# Side-chain changes in a nanobody against a DUF2188 protein

The target is a DUF2188 domain-containing protein from the Azotobacter group.

Target sequence, possibly one domain of the protein: MAKTEEYDMAIWSITFNKDGNTVKMVTESAAKPSVEEASRKVLELARREGFERRDNGGGNGAKEPALQLFERYGITLSGILKTG

Starting nanobody, numbered sequentially along the chain: EVQLLESGGGLVQPGGSLRLSCAASGFTIGDSGMSWVRQAPGKGPEWVSGISRDGLVEYYARSVKGRFTISRDNSKNTLYLQMNSLRAEDTAVYYCARGYPNPKNPMSLSSIDYRGQGTLVTVSS

Every structure and outcome here is a computed prediction, and none has been checked by experiment.

1. Scoring p.Glu58Asp with p.Tyr59Trp, both in CDR2, predicts much poorer binding than the starting design. Originally, Glu58 lies against target Lys24, their backbones hydrogen-bonded, while Tyr59 rests on target Val23 and Phe51 and hydrogen-bonds to Glu49. The variant has no reliable placement on the target. The shorter acid or the bulkier ring may spoil the fit, but their effects cannot be separated. The starting design remains the current lead.

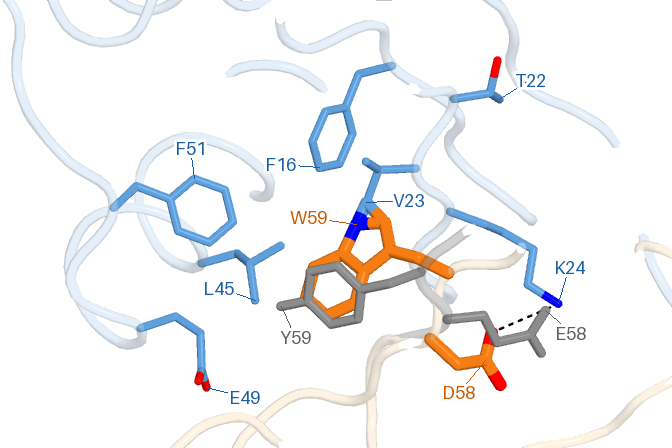
Binder changes p.Glu58Asp and p.Tyr59Trp, old side chains gray and new ones orange, with target residues including Val23, Lys24, Glu49 and Phe51 in blue. In every panel, a dashed line is a polar contact in that particular model; the text goes by what most predictions agree on, which may be fewer bonds.

2. Here is the call for p.Thr28Ser in CDR1: predicted binding is essentially flat. Neither threonine nor serine keeps a steady hold on the target, so removing a methyl group here probably matters little to the interface. The change is not kept.

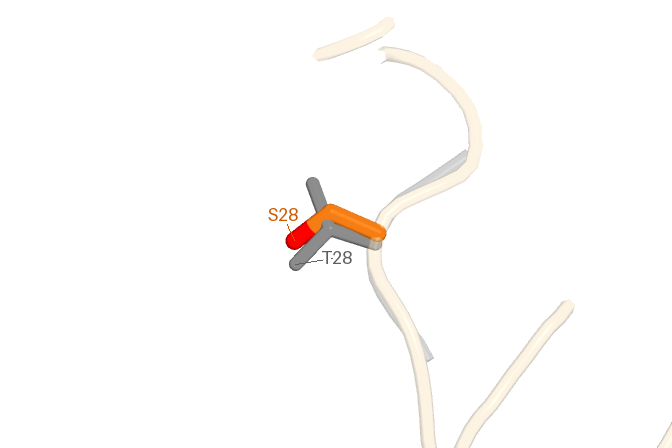
Binder change p.Thr28Ser, with no target residue near enough to draw.

3. Following p.Leu56Arg in CDR2 and p.Ile112Val in CDR3, predicted binding is enhanced. Arg56 preserves leucine's packing and backbone hydrogen bond with target Val26, and its positive tip adds a salt bridge to target Glu28. That is a plausible source of the gain, since neither residue at binder position 112 makes a lasting contact, but the changes come as a pair. Binder Tyr59 loses its hydrogen bond to target Glu49, and binder Pro103 its packing against target Phe51. Both changes enter the current lead.

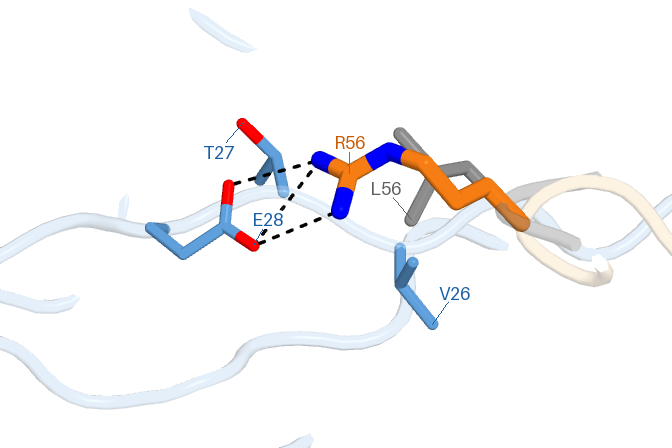
Binder change p.Leu56Arg beside target Val26, Thr27 and Glu28.

4. Scoring p.Glu58Arg in CDR2 with p.Pro103Val in CDR3 predicts roughly unchanged binding. Arg58 retains the backbone bond to target Lys24 but gives up the packing there, which binder Tyr60 picks up. Val103 trades proline's backbone bond with target Phe51 for packing against Glu49 and Phe51. Tolerance of a charge reversal hints that position 58 contributes mainly through its backbone. Neither change is kept.

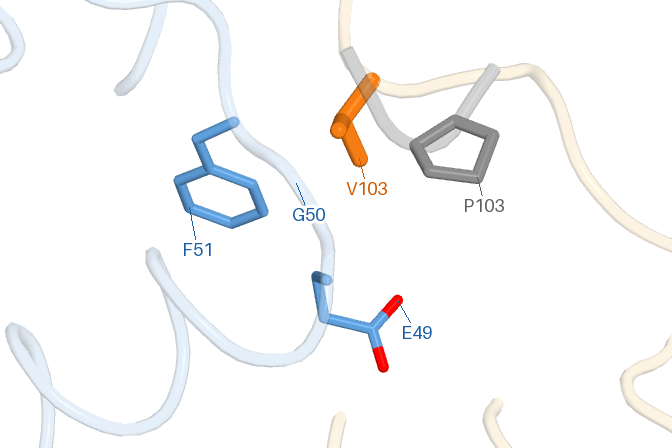
Binder change p.Pro103Val near target Glu49, Gly50 and Phe51.

5. The call for p.Arg56Pro in CDR2 with p.Asn105Asp in CDR3 is that predicted binding is sharply down. In the current lead, Arg56 engages target Val26 and Glu28, while Asn105 only grazes target Asp19 and Glu52. The variant yields no trustworthy complex. Proline lacks both a backbone amide hydrogen and arginine's charge, and aspartate brings a negative charge near target acids, so either could be responsible. Both are dropped.

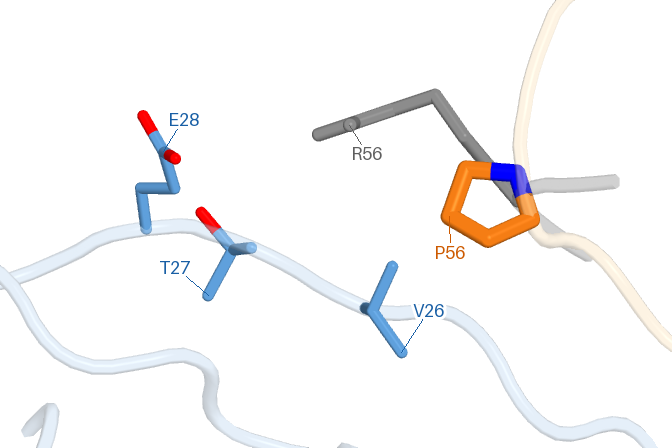
Binder change p.Arg56Pro with target Val26, Thr27 and Glu28.

6. Following p.Val57Asp in CDR2, modelled binding is greatly reduced. Valine nestles against Leu45 in a target helix, whereas the aspartate variant cannot be placed with confidence. Pressing a charged group against a hydrocarbon side chain is costly, which likely explains why this change is damaging on its own. Val57 stays.

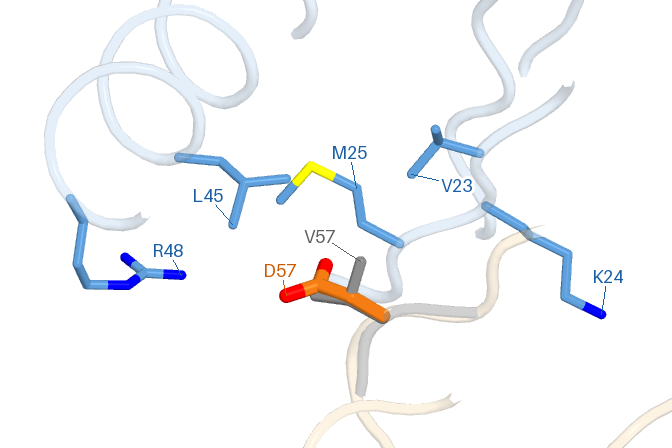
Binder change p.Val57Asp, overlaid on the earlier design's pose, with target residues including Met25, Leu45 and Arg48.

7. Scoring p.Tyr59Leu in CDR2 predicts far poorer binding. The tyrosine sits against target Val23 and Phe51, and with leucine no convincing bound arrangement emerges. Being hydrophobic is apparently not enough here: the patch may need the reach and flat face of tyrosine's ring. The current lead keeps Tyr59.

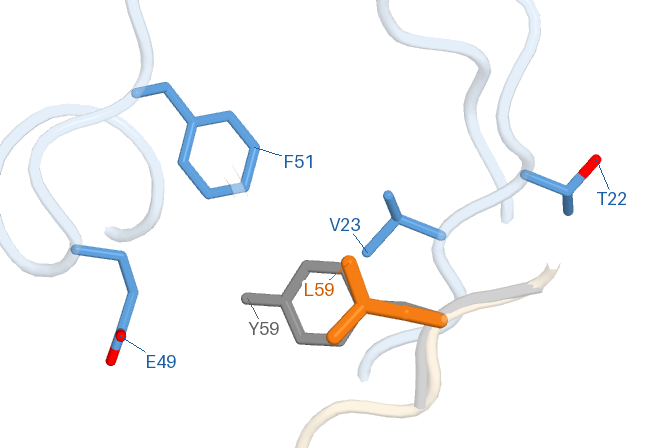
Binder change p.Tyr59Leu among target Thr22, Val23, Glu49 and Phe51.

8. Here is the call for p.Arg56Tyr in CDR2 with p.Tyr100Lys in CDR3: computed binding is down. Tyr56 maintains the backbone bond and packing with target Val26 but cannot form a salt bridge to Glu28. Lys100 merely brushes target Glu49, where tyrosine made a hydrogen bond, although binder Tyr59 regains its own bond to that glutamate. Either loss could account for the decline, and neither change is kept.

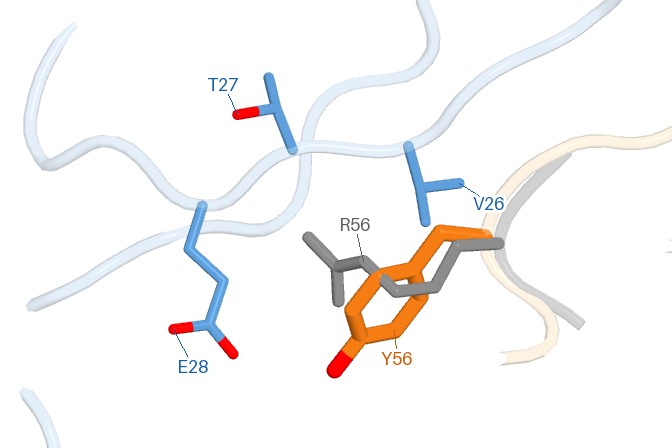
Binder change p.Arg56Tyr next to target Val26, Thr27 and Glu28.

9. Following p.Tyr59Ser in CDR2 and p.Pro103Glu in CDR3, binding is expected to fall steeply. Beforehand, Tyr59 covers target Val23 and Phe51, and Pro103 bonds to the Phe51 backbone. Afterwards, the complex is too uncertain to read. Serine is probably too small to replace the ring, in keeping with the leucine result, though a new acid near target Glu49 may also hurt. The current lead stands.

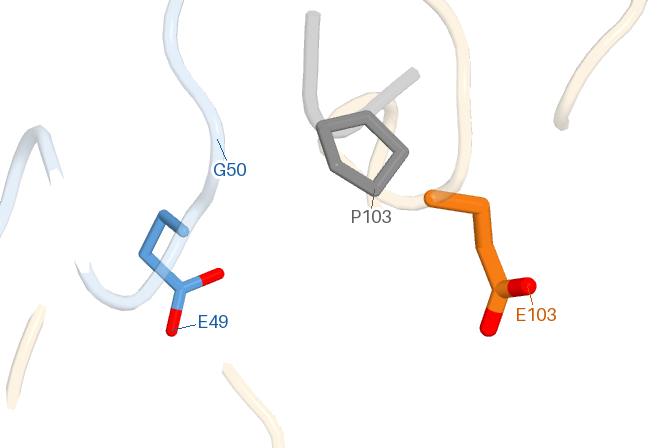
Binder change p.Pro103Glu, superimposed on the earlier design's pose, near target Glu49 and Gly50.

10. Scoring p.Val57Pro in CDR2 with p.Pro103Leu in CDR3 predicts much weaker binding. Val57 normally meets target Leu45, and Pro103 the backbone of target Phe51, but this variant finds no dependable position. Binder residues 56 and 58 both hydrogen-bond to a target strand, so a proline between them could distort the pairing. The leucine's share is unknown, and both changes are discarded.

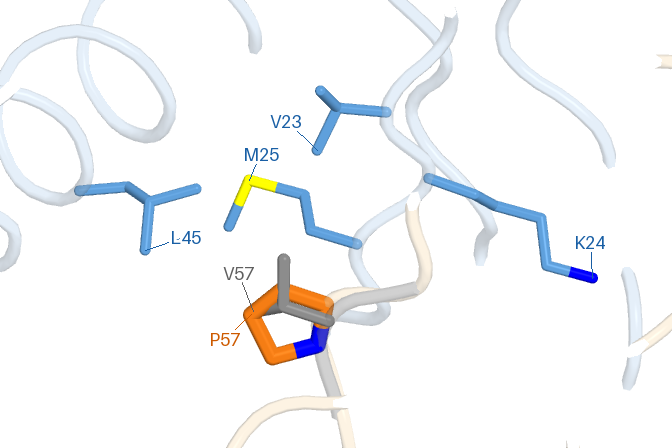
Binder change p.Val57Pro, placed on the earlier design's pose, with target Val23, Lys24, Met25 and Leu45.

11. For p.Arg56Pro in CDR2 with p.Pro103Arg in CDR3, the call is a large drop in predicted binding. The current lead's Arg56 holds target Val26 and Glu28, and its Pro103 bonds to target Phe51. No credible complex is available for comparison. Proline at 56 now fares badly with different partner changes, which casts suspicion on it without isolating it. Neither change is kept.

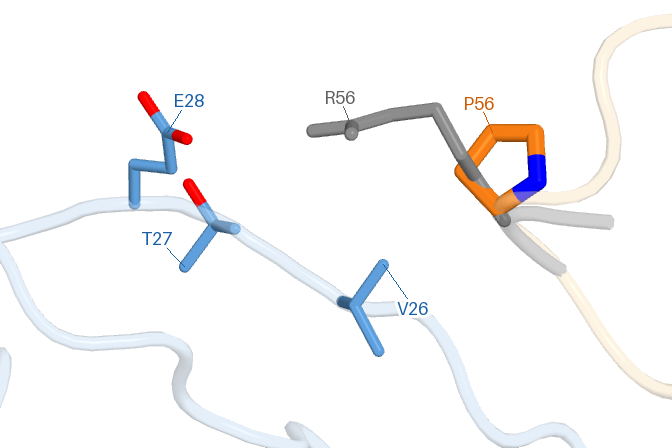
Binder change p.Arg56Pro alongside target Val26, Thr27 and Glu28.

12. Following p.Lys104Met in CDR3, predicted binding is enhanced. Lysine makes backbone hydrogen bonds with target Gly50 and Glu52. Methionine keeps the Glu52 bond and settles against target Lys18, Asn21, Val23 and Phe51, a partly hydrophobic surface that plausibly prefers a flexible, uncharged side chain. Binder Asn105 gains a hydrogen bond to the target's Glu49 backbone and contact with Gly50, while binder Pro106 meets target Glu52. Binder Tyr100 loses its bond to target Glu49. This design becomes the current lead.

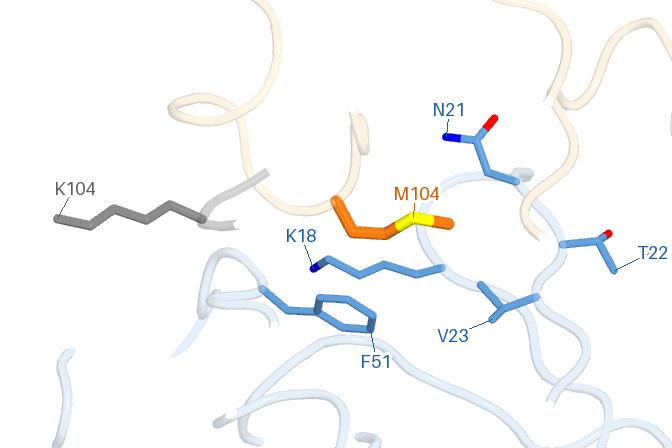
Binder change p.Lys104Met, with the old binder overlaid on the new pose, among target residues including Lys18, Asn21, Val23 and Phe51.

13. Scoring p.Tyr100Arg in CDR3 predicts about the same binding. Tyrosine now only skims target Glu49, whereas arginine forms a salt bridge with it, and binder Val57 adds contact with target Met25. The cost of stripping water from the charges may offset their attraction. The change is not adopted.

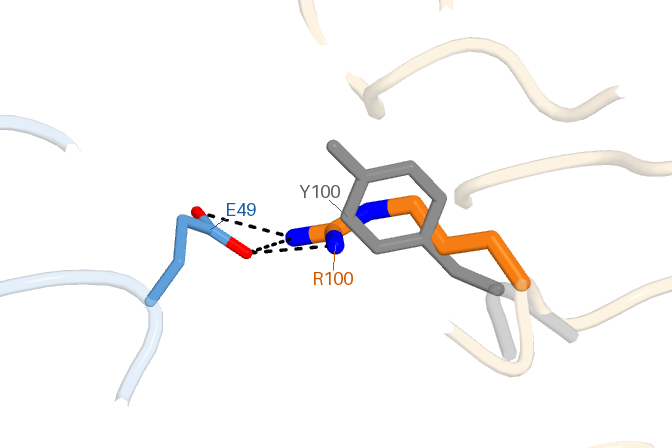
Binder change p.Tyr100Arg beside target Glu49.

14. Here is the call for p.Tyr100Leu: modelled binding is down. Tyrosine's faint contact with target Glu49 gives way to no stable contact at all. Binder Met104 also loses its packing against target Asn21 and Val23 and its backbone bond to Glu52, so the harm may be indirect, through the way CDR3 sits. The current lead is unchanged.

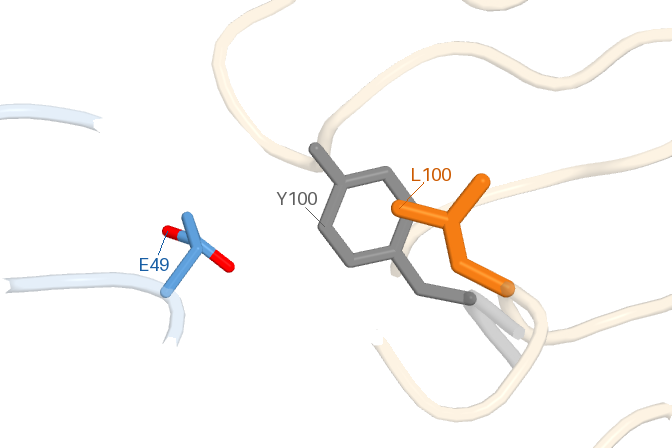
Binder change p.Tyr100Leu near target Glu49.

15. Following the reversions p.Arg56Leu and p.Met104Lys, predicted binding is greatly reduced. Leu56 makes the same contacts with target Val26 as arginine, whose salt bridge is absent from the current lead's model. Lys104 makes only glancing contact with target Gly50, Phe51 and Glu52 in place of methionine's packing, and binder Asn105 and Pro106 lose their holds. Binder Lys65 and Tyr100 regain contact with target Thr22 and Glu49, respectively. The visible losses centre on CDR3, though both changes may contribute. Neither is kept.

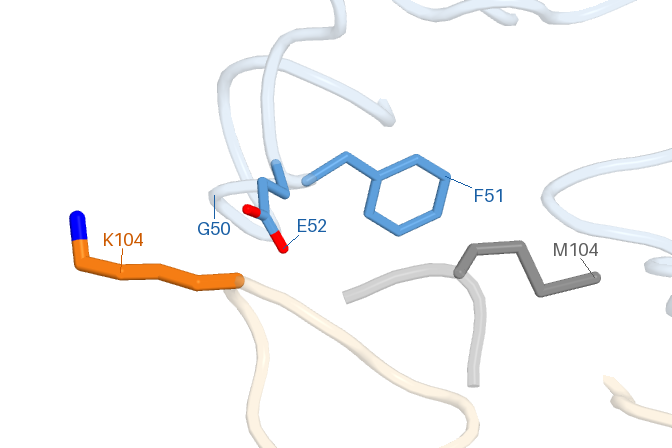
Binder change p.Met104Lys, with the old binder superimposed on the new pose, near target Gly50, Phe51 and Glu52.

16. Scoring p.Arg56Thr in CDR2 predicts poorer binding. Threonine reproduces arginine's backbone bond and packing with target Val26, so the contacts do not explain the decline. One possibility is that a positive charge near target Glu28 helps even without a steady salt bridge. Arg56 stays.

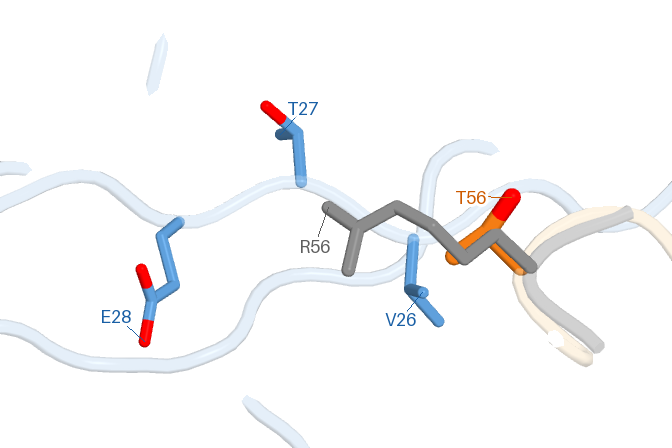
Binder change p.Arg56Thr with target Val26, Thr27 and Glu28.

17. The call for p.Arg56Trp is that computed binding is down. Tryptophan preserves the contacts with target Val26 and also leans on Glu28, while binder Tyr100 recovers its hydrogen bond to target Glu49. More contact does not mean a better design here, perhaps because a neutral ring cannot complement an acid as arginine does. The change is dropped.

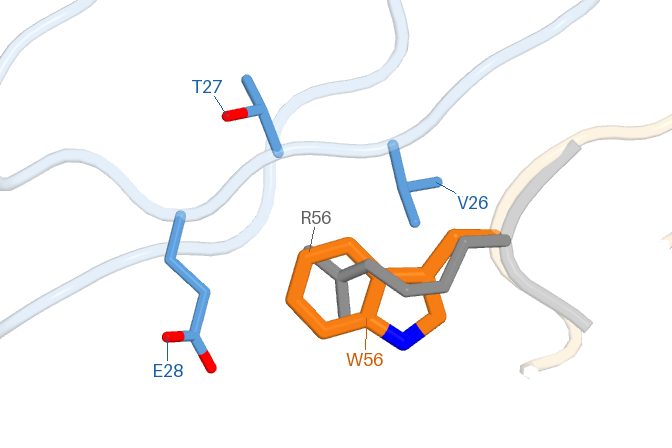
Binder change p.Arg56Trp beside target Val26, Thr27 and Glu28.

18. Following p.Tyr100Ser and p.Pro103Ala in CDR3, predicted binding is enhanced. Tyr100 and Pro103 only just reach target Glu49 and Asn21, respectively, and neither replacement has a persistent contact. Elsewhere, binder Val57 gains target Met25, binder Lys65 gains target Thr22, and binder Met104 leaves target Lys18 and Asn21 and meets Gly50. Smaller residues may let the loop settle more comfortably, but neither change can be credited alone. Both are carried forward.

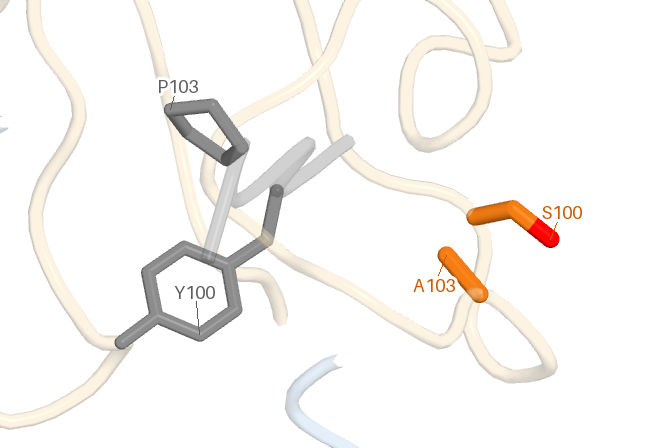
Binder changes p.Tyr100Ser and p.Pro103Ala, with the old binder overlaid on the new pose and no target residue near enough to draw.

Design 18 is the best overall, combining p.Leu56Arg, p.Tyr100Ser, p.Pro103Ala, p.Lys104Met and p.Ile112Val. Its predicted binding is far better than the starting design's, and its interface is modelled with confidence.

Final nanobody: EVQLLESGGGLVQPGGSLRLSCAASGFTIGDSGMSWVRQAPGKGPEWVSGISRDGRVEYYARSVKGRFTISRDNSKNTLYLQMNSLRAEDTAVYYCARGSPNAMNPMSLSSVDYRGQGTLVTVSS

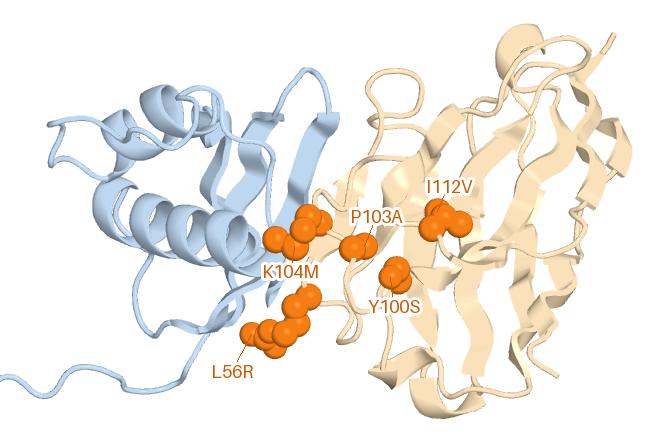
The whole final complex, with the target pale blue, the binder pale orange and side chains that differ from the start as orange spheres.

The predictions favor a binder that pairs with the target's strand, with the backbones of binder residues 56, 58 and 60 bonded to target Val26, Lys24 and Thr22. Along that stretch, they prefer arginine at 56 facing target Glu28, hydrophobic valine at 57 against target Met25 and Leu45, and tyrosine's ring at 59 over target Val23 and Phe51. Position 58 appears less particular about charge.

In CDR3, they favor methionine over lysine at 104, along with the small pair Ser100 and Ala103. In the final model, binder Met104, Asn105 and Pro106 grip the target from Glu49 to Phe51, while binder Met107 occupies the target surface formed by Lys18, Asn21, Val23 and Phe51.

The models argue against aspartate at binder position 57, leucine at 59 or 100, and neutral replacements for Arg56. Proline at 56 or 57 and serine or tryptophan at 59 also look best avoided, although that evidence comes only from paired changes.